The target is the PucR C-terminal helix-turn-helix domain-containing protein from Pseudomonas.

Target sequence: MYDNAQDEQSWLPTNLEDARRIHRRVLGTLTDYDAQQGGQLQHTLLVFLQQNRSWQKAADRLNVHKQTLVYRIRRIEEISGRSLDPAEDVAVLWIALRAGQIARIME

Starting nanobody, numbered sequentially like the target: QVQLVESGGGLVQTGGSLRLSCAASGRNTSNYVMGWFRQAPGKEREFVSSIGWRGGVTFYANSVKGRFTISRDNAKNTVYLQMNSLKAEDTAVYYCAAADKTAGSWYDPDAFKYWGQGTQVTVSS

Computed backbone of the complex, before any changes:
């Protein structure tokens, strides 16, 4: 029996500088792409992961055709250099999304 | 290990066009983000354009947007920069560079591991 009560946030950033660094390191180029193109790839990534990578549920939540979601996911994978299939890549992307949310709150 | 060789530089008049090429050789050359940077005399190296490892995503510096087009042919392991409507301000040594596909930036020179020797572009008025 192991007690992990020390800090459930030990793997999350605790200050603004670290939160920004983690987010920029993994998703900085994706964020910049969205800003430059007026796109919503980072939001699409968040929703896709929140819907447990269900294509139909994510497409419905985003109010887009499934083909549009397929194109967006391919761009997300190209820009991030990561796949949305292996647990390691998904975890890295999720942590970076959370870091970005934390940084905006802490500002 | 990746080796990059630029070509296509030269002298051109204002308003002219030039096409730069960057031949990549080495392991897994199709798995790299490719970029063009330039350095004018007395200035720091600056970002020009970059393209994703699949060729589907591109970035451009604001100063070249609309005039320059980056492309790649992964079958030939070559990246191109088509430069149109050239201005005197475009005079510089142009460098091809490669970064890992998971690099944290496609526009910060520090994110790029491999660099070519550069090719001179001179735009005369």
């Amino acid at each position: 029996m192991y007690d992990n009560a020390q800090d459930e946030q030990s793997w999350l950033p605790t200050n603004l500088e670290d939160a920004r660094r983690i987010h920029r390191r993994v998703l900085g180029t994706l964020t910049d792409y969205d800003a430059q193109q007026g796109g919503q790839l980072q939001h699409t990534l968040l929703v896709f992961l929140q819907q447990n990578r269900s294509w139909q549920k994510a497409a419905d939540r985003l109010n887009v055709h499934k083909q549009t979601l397929v194109y967006r996911i391919r761009r997300i994978e190209e820009i991030s250099g990561r796949s949305l299939d292996p647990a390691e890549d998904v975890a890295v992307l999720w942590i970076a999304l959370r870091a970005g949310q934390i940084a905006r709150i802490m500002e | 290990q990746v080796q990059l060789v630029e070509s296509g530089g030269g002298l051109v008049q204002t308003g002219g066009s030039l096409r730069l090429s960057c031949a990549a050789s080495g392991r897994n050359t199709s798995n790299y983000v490719m970029g063009w940077f330039r350095q004018a005399p007395g200035k720091e190296r600056e970002f020009v354009s970059s393209i994703g490892w699949r060729g589907g995503v591109t970035f451009y510096a604001n100063s070249v947007k609309g005039r320059f087009t980056i492309s790649r042919d992964n079958a030939k392991n070559t990246v191109y920069l088509q430069m149109n409507s050239l201005k005197a301000e475009d005079t510089a040594v142009y460098y091809c560079a490669a970064a890992d596909k998971t690099a944290g930036s496609w526009y910060d020179p520090d994110a790029f591991k491999y660099w070519g020797q550069g090719t001179q572009v001179t735009v005369s008025s």

All structures and binding effects described here come from prediction, and none has been measured.

## Mutant 1: G56S

What does a small polar side chain do at binder position 56, in CDR2?

Result: G56S is predicted to bind about as well as the starting design, which remains the template. Serine keeps glycine's backbone hydrogen bonds to the target's R75 and E78 and adds another bond to E78, while binder F59 reaches target Q36. These additions bring no evident benefit.

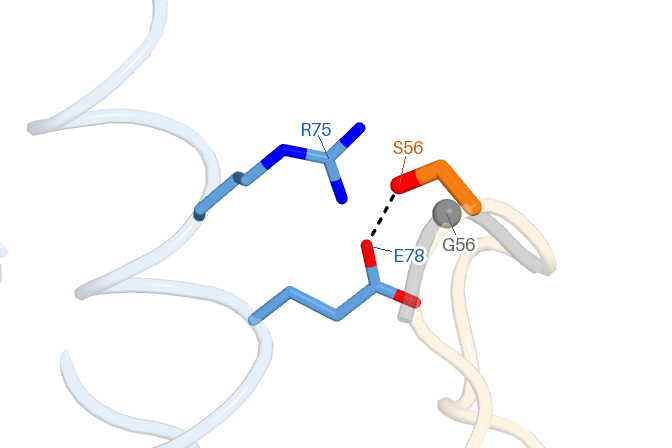
G56S beside target R75 and E78, with the old side chain in gray, the new one in orange and target residues in blue. Here and below, any dashes link polar atoms that lie close in one sampled model; the text goes by what most predictions agree on, which may be fewer bonds.

## Mutant 2: R54L

Can leucine stand in for the charged CDR2 residue R54?

Result: The calculation has no preference between R54L and the template. The salt bridge to target E77 and the hydrogen bond to the backbone of target R74 disappear, but so does the proximity to R74's positive charge. Leucine still lies against target E78 and bonds to it through its backbone, and binder V57 gains a backbone bond there too.

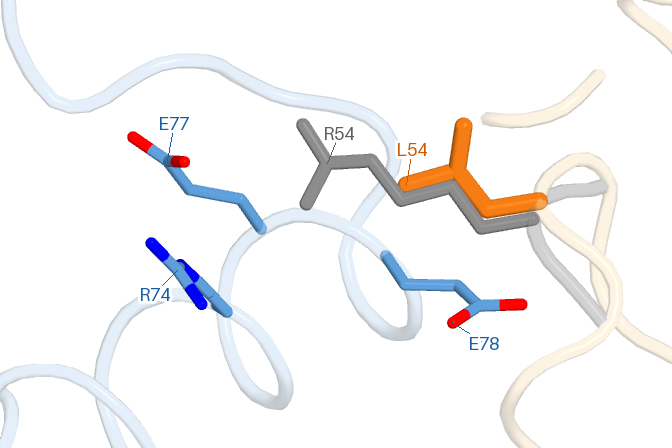
R54L with target R74, E77 and E78.

## Mutant 3: R54N

How does a short, polar asparagine fare in the same place?

Result: R54N is less likely to bind, by the model. It gives up the same R74 and E77 interactions as leucine, and binder V57 again bonds to target E78. However, position 54 also loses its own backbone hydrogen bond to E78, which may explain the difference.

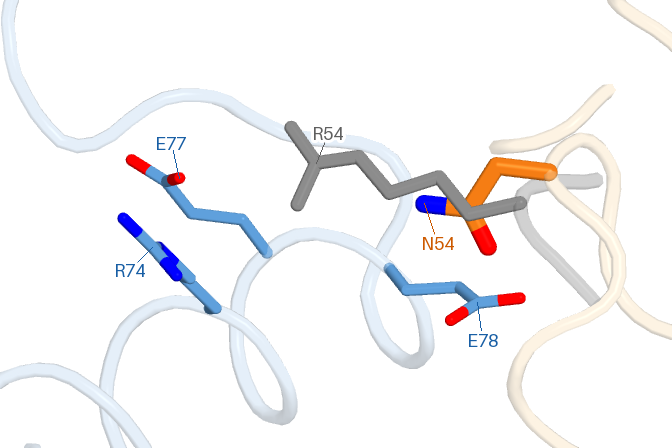
R54N with target R74, E77 and E78.

## Mutant 4: F59Y

What happens when the binder's F59 ring acquires a hydroxyl?

Result: Predicted binding is essentially unchanged by F59Y. Phenylalanine rests against T29, D32 and Y33 on a target helix. Tyrosine stays against Y33, hydrogen-bonds to the T29 backbone and exchanges D32 for Q36, apparently an even trade.

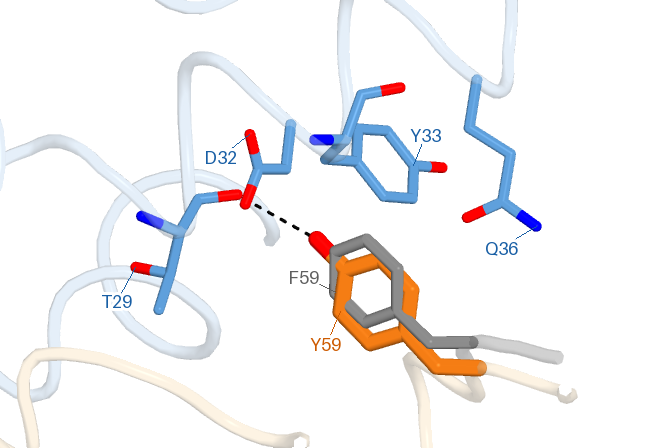
F59Y with target T29, D32, Y33 and Q36.

## Mutant 5: V57Q

Does glutamine suit the CDR2 position held by V57?

Result: V57Q is predicted to bind far worse. Valine nestles among the target's Y33, R75, E78 and I79, whereas glutamine touches only Y33 and I79. Binder F59 also loses target D32, and new backbone bonds from binder G104 and S105 to target T29 do not compensate. A compact, nonpolar side chain probably fits this partly hydrophobic site much better than a longer, polar one.

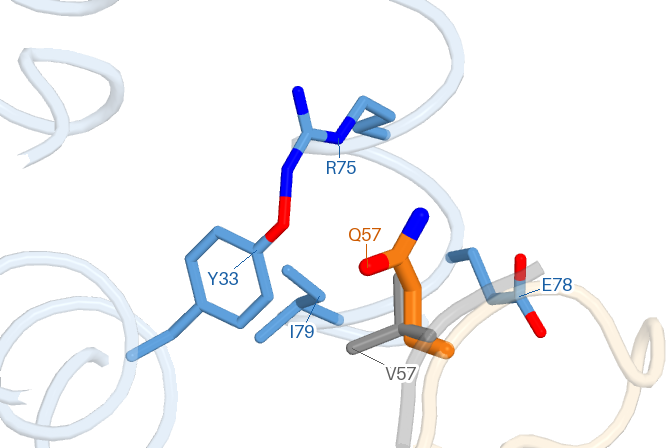
V57Q with target Y33, R75, E78 and I79.

## Mutant 6: G52N

What follows from replacing the binder's G52, in CDR2, with asparagine?

Result: The calculation disfavors G52N. Both residues merely graze target E78, but their neighbors change. Binder W53 gains contact with target G81 and loses its hydrogen bond to the E78 backbone, while binder R54 loses its bond to target R74. Glycine may allow a loop shape that asparagine disturbs.

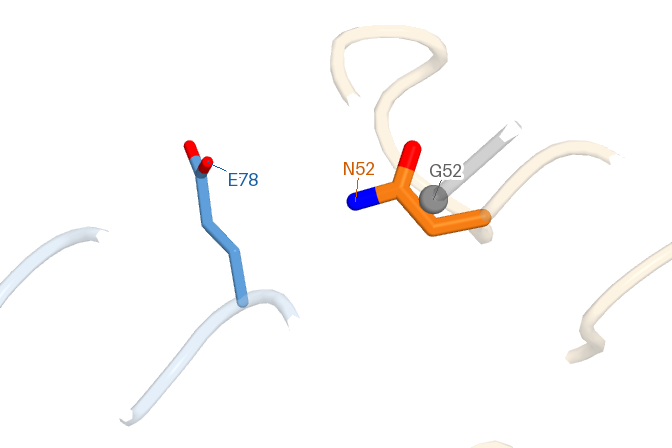
G52N with target E78.

## Mutant 7: W53Y

How does a smaller aromatic ring compare at CDR2 position 53?

Result: W53Y is predicted to bind better and becomes the template. Like tryptophan, tyrosine leans against target E78, although it lacks tryptophan's hydrogen bond to that residue's backbone. The contacts do not explain the gain.

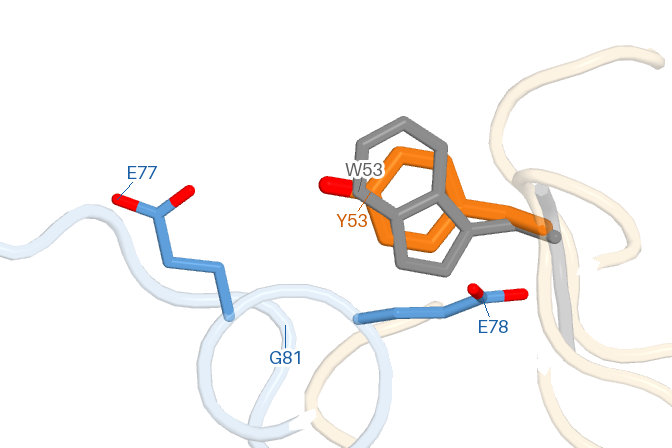
W53Y with target E77, E78 and G81.

## Mutant 8: G56R

What does a long, positive side chain do at binder position 56?

Result: By the model, G56R is about as likely to bind as the template. Arginine keeps the backbone bonds to target R75 and E78 and lies along E78, but brings its charge near target R74. Binder R54 meanwhile loses its R74 hydrogen bond and E77 salt bridge. Gains and losses may cancel.

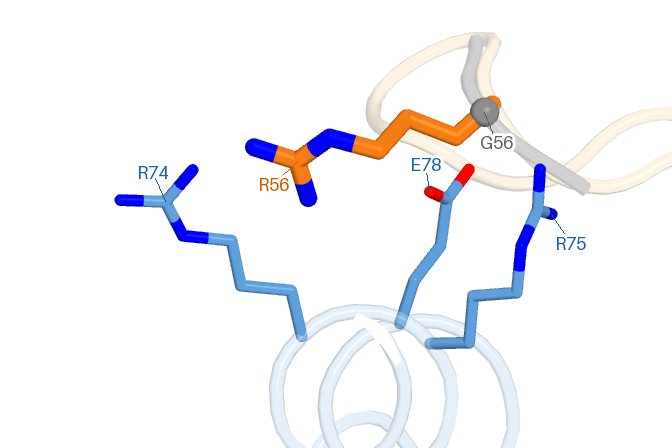
G56R with target R74, R75 and E78.

## Mutant 9: Y53E

Can glutamate take the place of the binder's new tyrosine?

Result: Y53E is disfavored by the calculation. Tyrosine's contact with target E78 dwindles to a glancing touch. Glutamate lacks a broad ring and puts a negative charge near an acidic part of the target, and either could account for the loss.

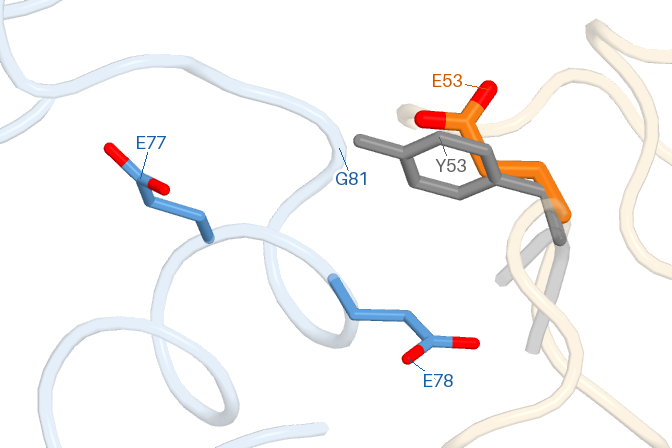
Y53E with target E77, E78 and G81.

## Mutant 10: F112Y

What is the effect of adding a hydroxyl to F112 in CDR3?

Result: F112Y makes no appreciable difference to predicted binding. Neither ring holds a steady contact with the target. Elsewhere, binder Y60 gains a backbone bond to target Q36, binder G104 and S105 gain backbone bonds to target T29, and binder Y107 loses its bond to target D32.

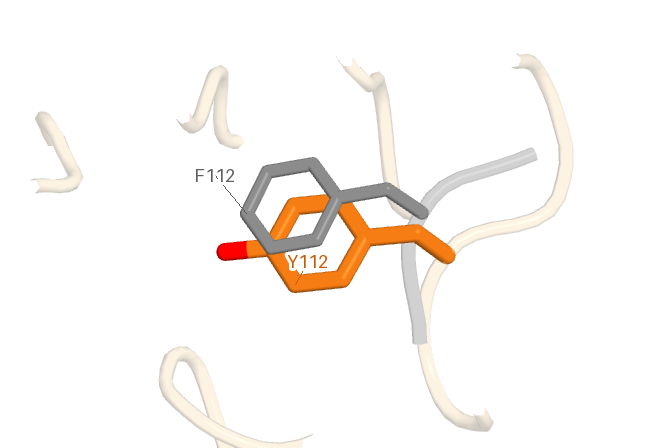
F112Y, with no target residue close enough to be drawn.

## Mutant 11: Y107F

Does the hydroxyl of Y107, also in CDR3, matter?

Result: The calculation rates Y107F level with the template. Phenylalanine remains against target D32 but cannot hydrogen-bond to it as tyrosine does, suggesting that this bond contributes little.

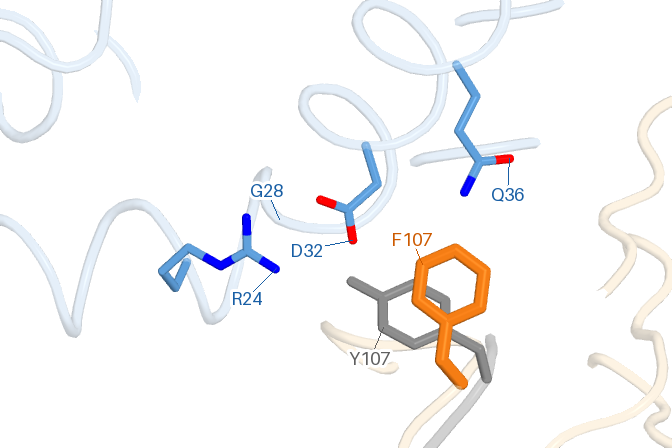
Y107F with target R24, G28, D32 and Q36.

## Mutant 12: R54K

How does lysine compare with arginine at binder position 54?

Result: R54K is predicted to bind much as the template does. Despite its positive charge, lysine loses the salt bridge to target E77, along with the bond to target R74. Like leucine, and unlike asparagine, it keeps the backbone bond to target E78, which again seems the more important interaction.

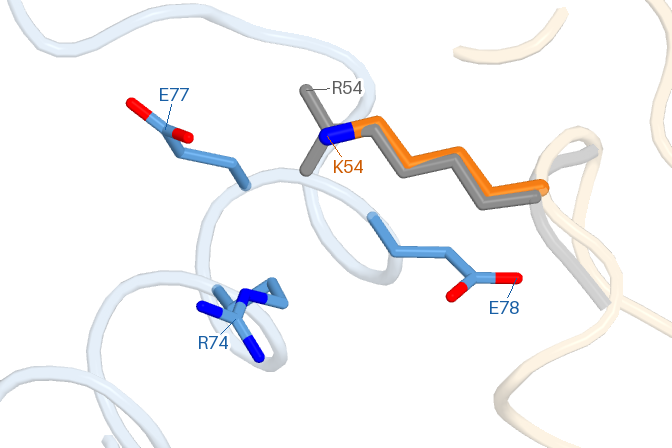
R54K with target R74, E77 and E78.

## Mutant 13: F59L

Does binder position 59 need an aromatic ring?

Result: F59L is neither favored nor disfavored by the calculation. Leucine lets go of target T29 and D32 but holds Y33, the one contact shared by all three residues tried here. Binder G104 gains a backbone bond to target T29, and binder R54 loses its bond to target R74.

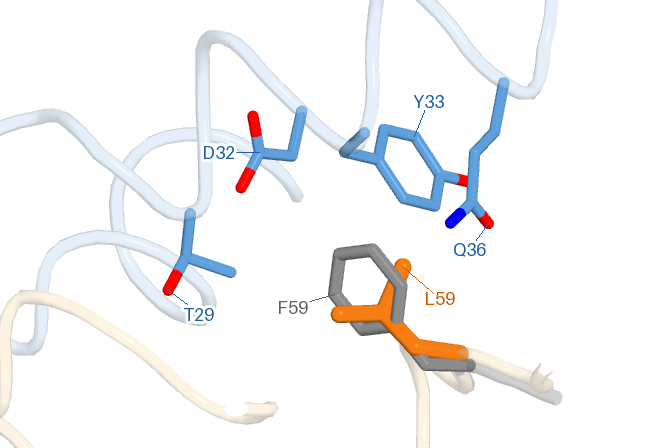
F59L with target T29, D32, Y33 and Q36.

## Mutant 14: G104L

What happens when leucine replaces G104 in CDR3?

Result: The model makes G104L less likely to bind. Leucine reaches target R25, but glycine's backbone hydrogen bond to target T29 is lost. The bulky side chain may hold the loop away from this helix.

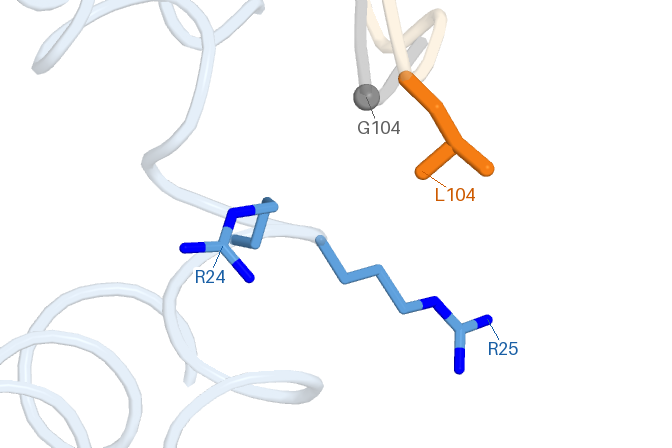
G104L with target R24 and R25.

## Mutant 15: K101N

How does asparagine fare in place of the CDR3 residue K101?

Result: K101N is predicted to bind worse. Both residues touch G81 in a target loop, and asparagine even adds a backbone-to-backbone hydrogen bond with it. Lysine's length or charge might matter, but the contacts leave the loss unexplained.

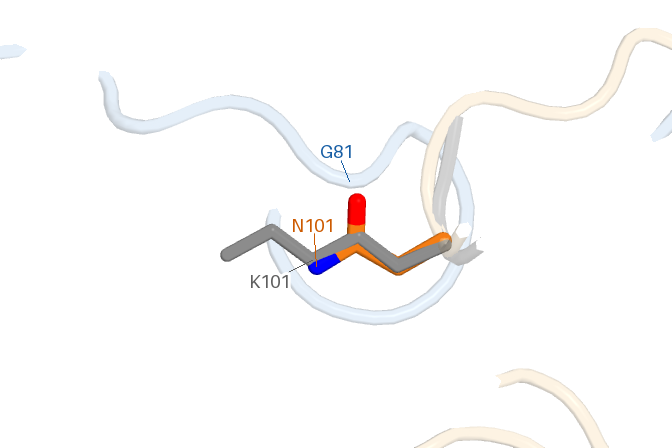
K101N with target G81.

## Mutant 16: G104S

What does serine do at binder position 104?

Result: G104S is favored by the calculation and joins W53Y in the template. Serine touches target R25, as leucine does, while retaining glycine's backbone bond to target T29. It seems small enough to add one contact without sacrificing the other.

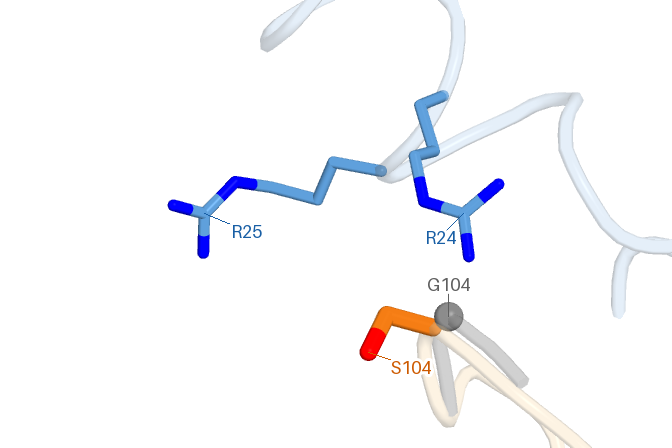
G104S with target R24 and R25.

## Mutant 17: V33R

What changes when arginine replaces the binder's V33, in CDR1?

Result: V33R is more likely to bind, by the model, and is carried into the template. Valine has no lasting target contact, whereas arginine hydrogen-bonds to the backbone of target I79. Binder Y53, Y60 and W106 gain hydrogen bonds to target E78, Q36 and T29, respectively. In exchange, binder R54 loses its bond to target R74, and binder F59 and W106 lose side-chain packing with target T29 and E78, respectively. Arginine's reach probably helps, though the rearrangement may also contribute.

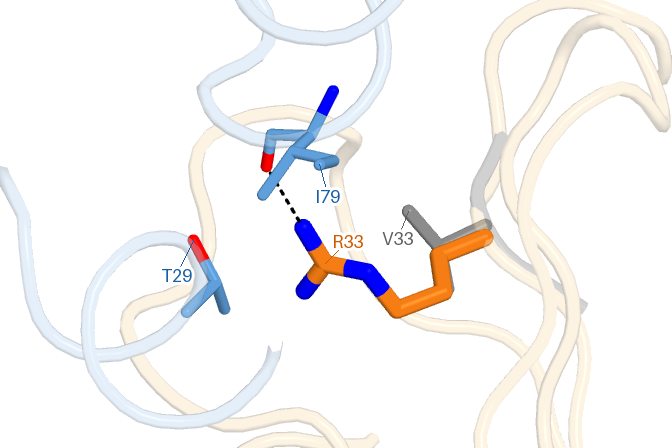
V33R with target T29 and I79.

## Mutant 18: Y107S

Can serine replace the whole ring at binder position 107?

Result: Predicted binding holds steady with Y107S, and the template is retained. By now tyrosine only brushes target D32, and serine makes no consistent contact, so there appears to be little to lose.

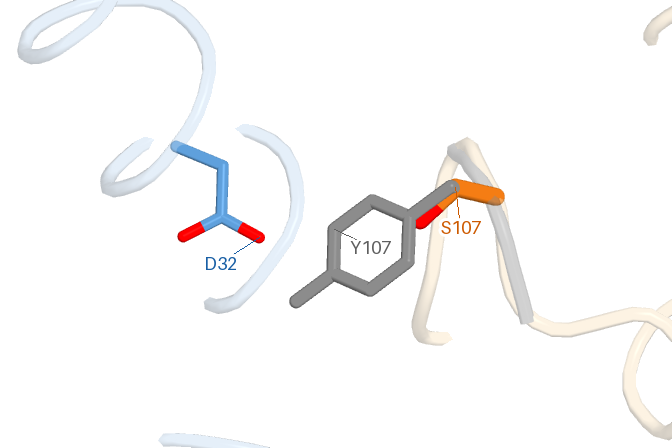
Y107S with target D32.

## Mutant 19: G56A

What does a single methyl group do at binder position 56?

Result: The calculation places G56A on a par with the template, so glycine stays. Alanine keeps the backbone bond to target E78 and restores one to target R75, while binder R54 regains its bond to target R74. As with serine and arginine, the backbone seems to matter more than the side chain.

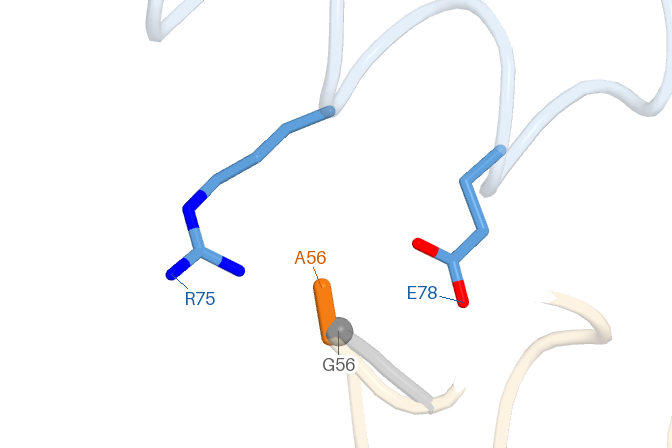
G56A with target R75 and E78.

## What the target wants

The best design combines V33R, W53Y and G104S. It is predicted to bind far better than the starting nanobody, with a confidently modelled interface.

Final sequence: QVQLVESGGGLVQTGGSLRLSCAASGRNTSNYRMGWFRQAPGKEREFVSSIGYRGGVTFYANSVKGRFTISRDNAKNTVYLQMNSLKAEDTAVYYCAAADKTASSWYDPDAFKYWGQGTQVTVSS

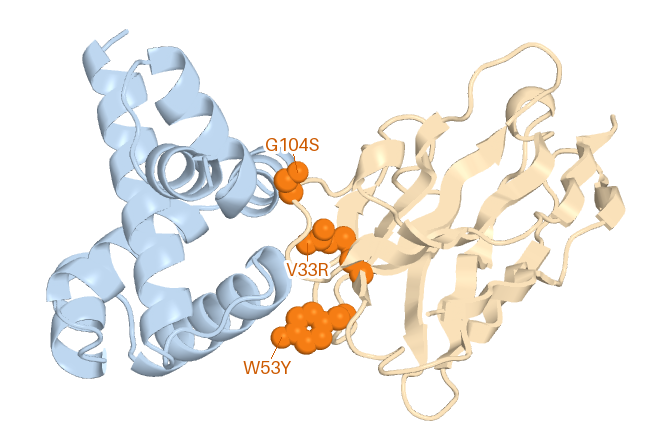
The final complex, with the target in pale blue, the binder in pale orange and the side chains that differ from the start as orange spheres.

The predictions favor a CDR2 whose backbone, from positions 53 to 56, hydrogen-bonds to target E78. They prefer glycine to asparagine at binder position 52, an aromatic ring at 53, with tyrosine ahead of tryptophan, and compact, hydrophobic valine at 57. Position 54 accepts arginine, lysine or leucine, and positions 56, 59 and 107 tolerate every substitution tried.

Outside CDR2, the predictions favor arginine at binder position 33, reaching the backbone of target I79, and a small serine at 104, beside target R25. Binder K101 and T102 cover target G81, while binder W106 rests against target T29, Y33 and I79, although T102 and W106 are never varied.

The calculation argues most strongly against glutamine at binder position 57, and also against asparagine at 52, 54 or 101, glutamate at 53 and bulky leucine at 104. An extra hydrogen bond alone is no guarantee of better predicted binding.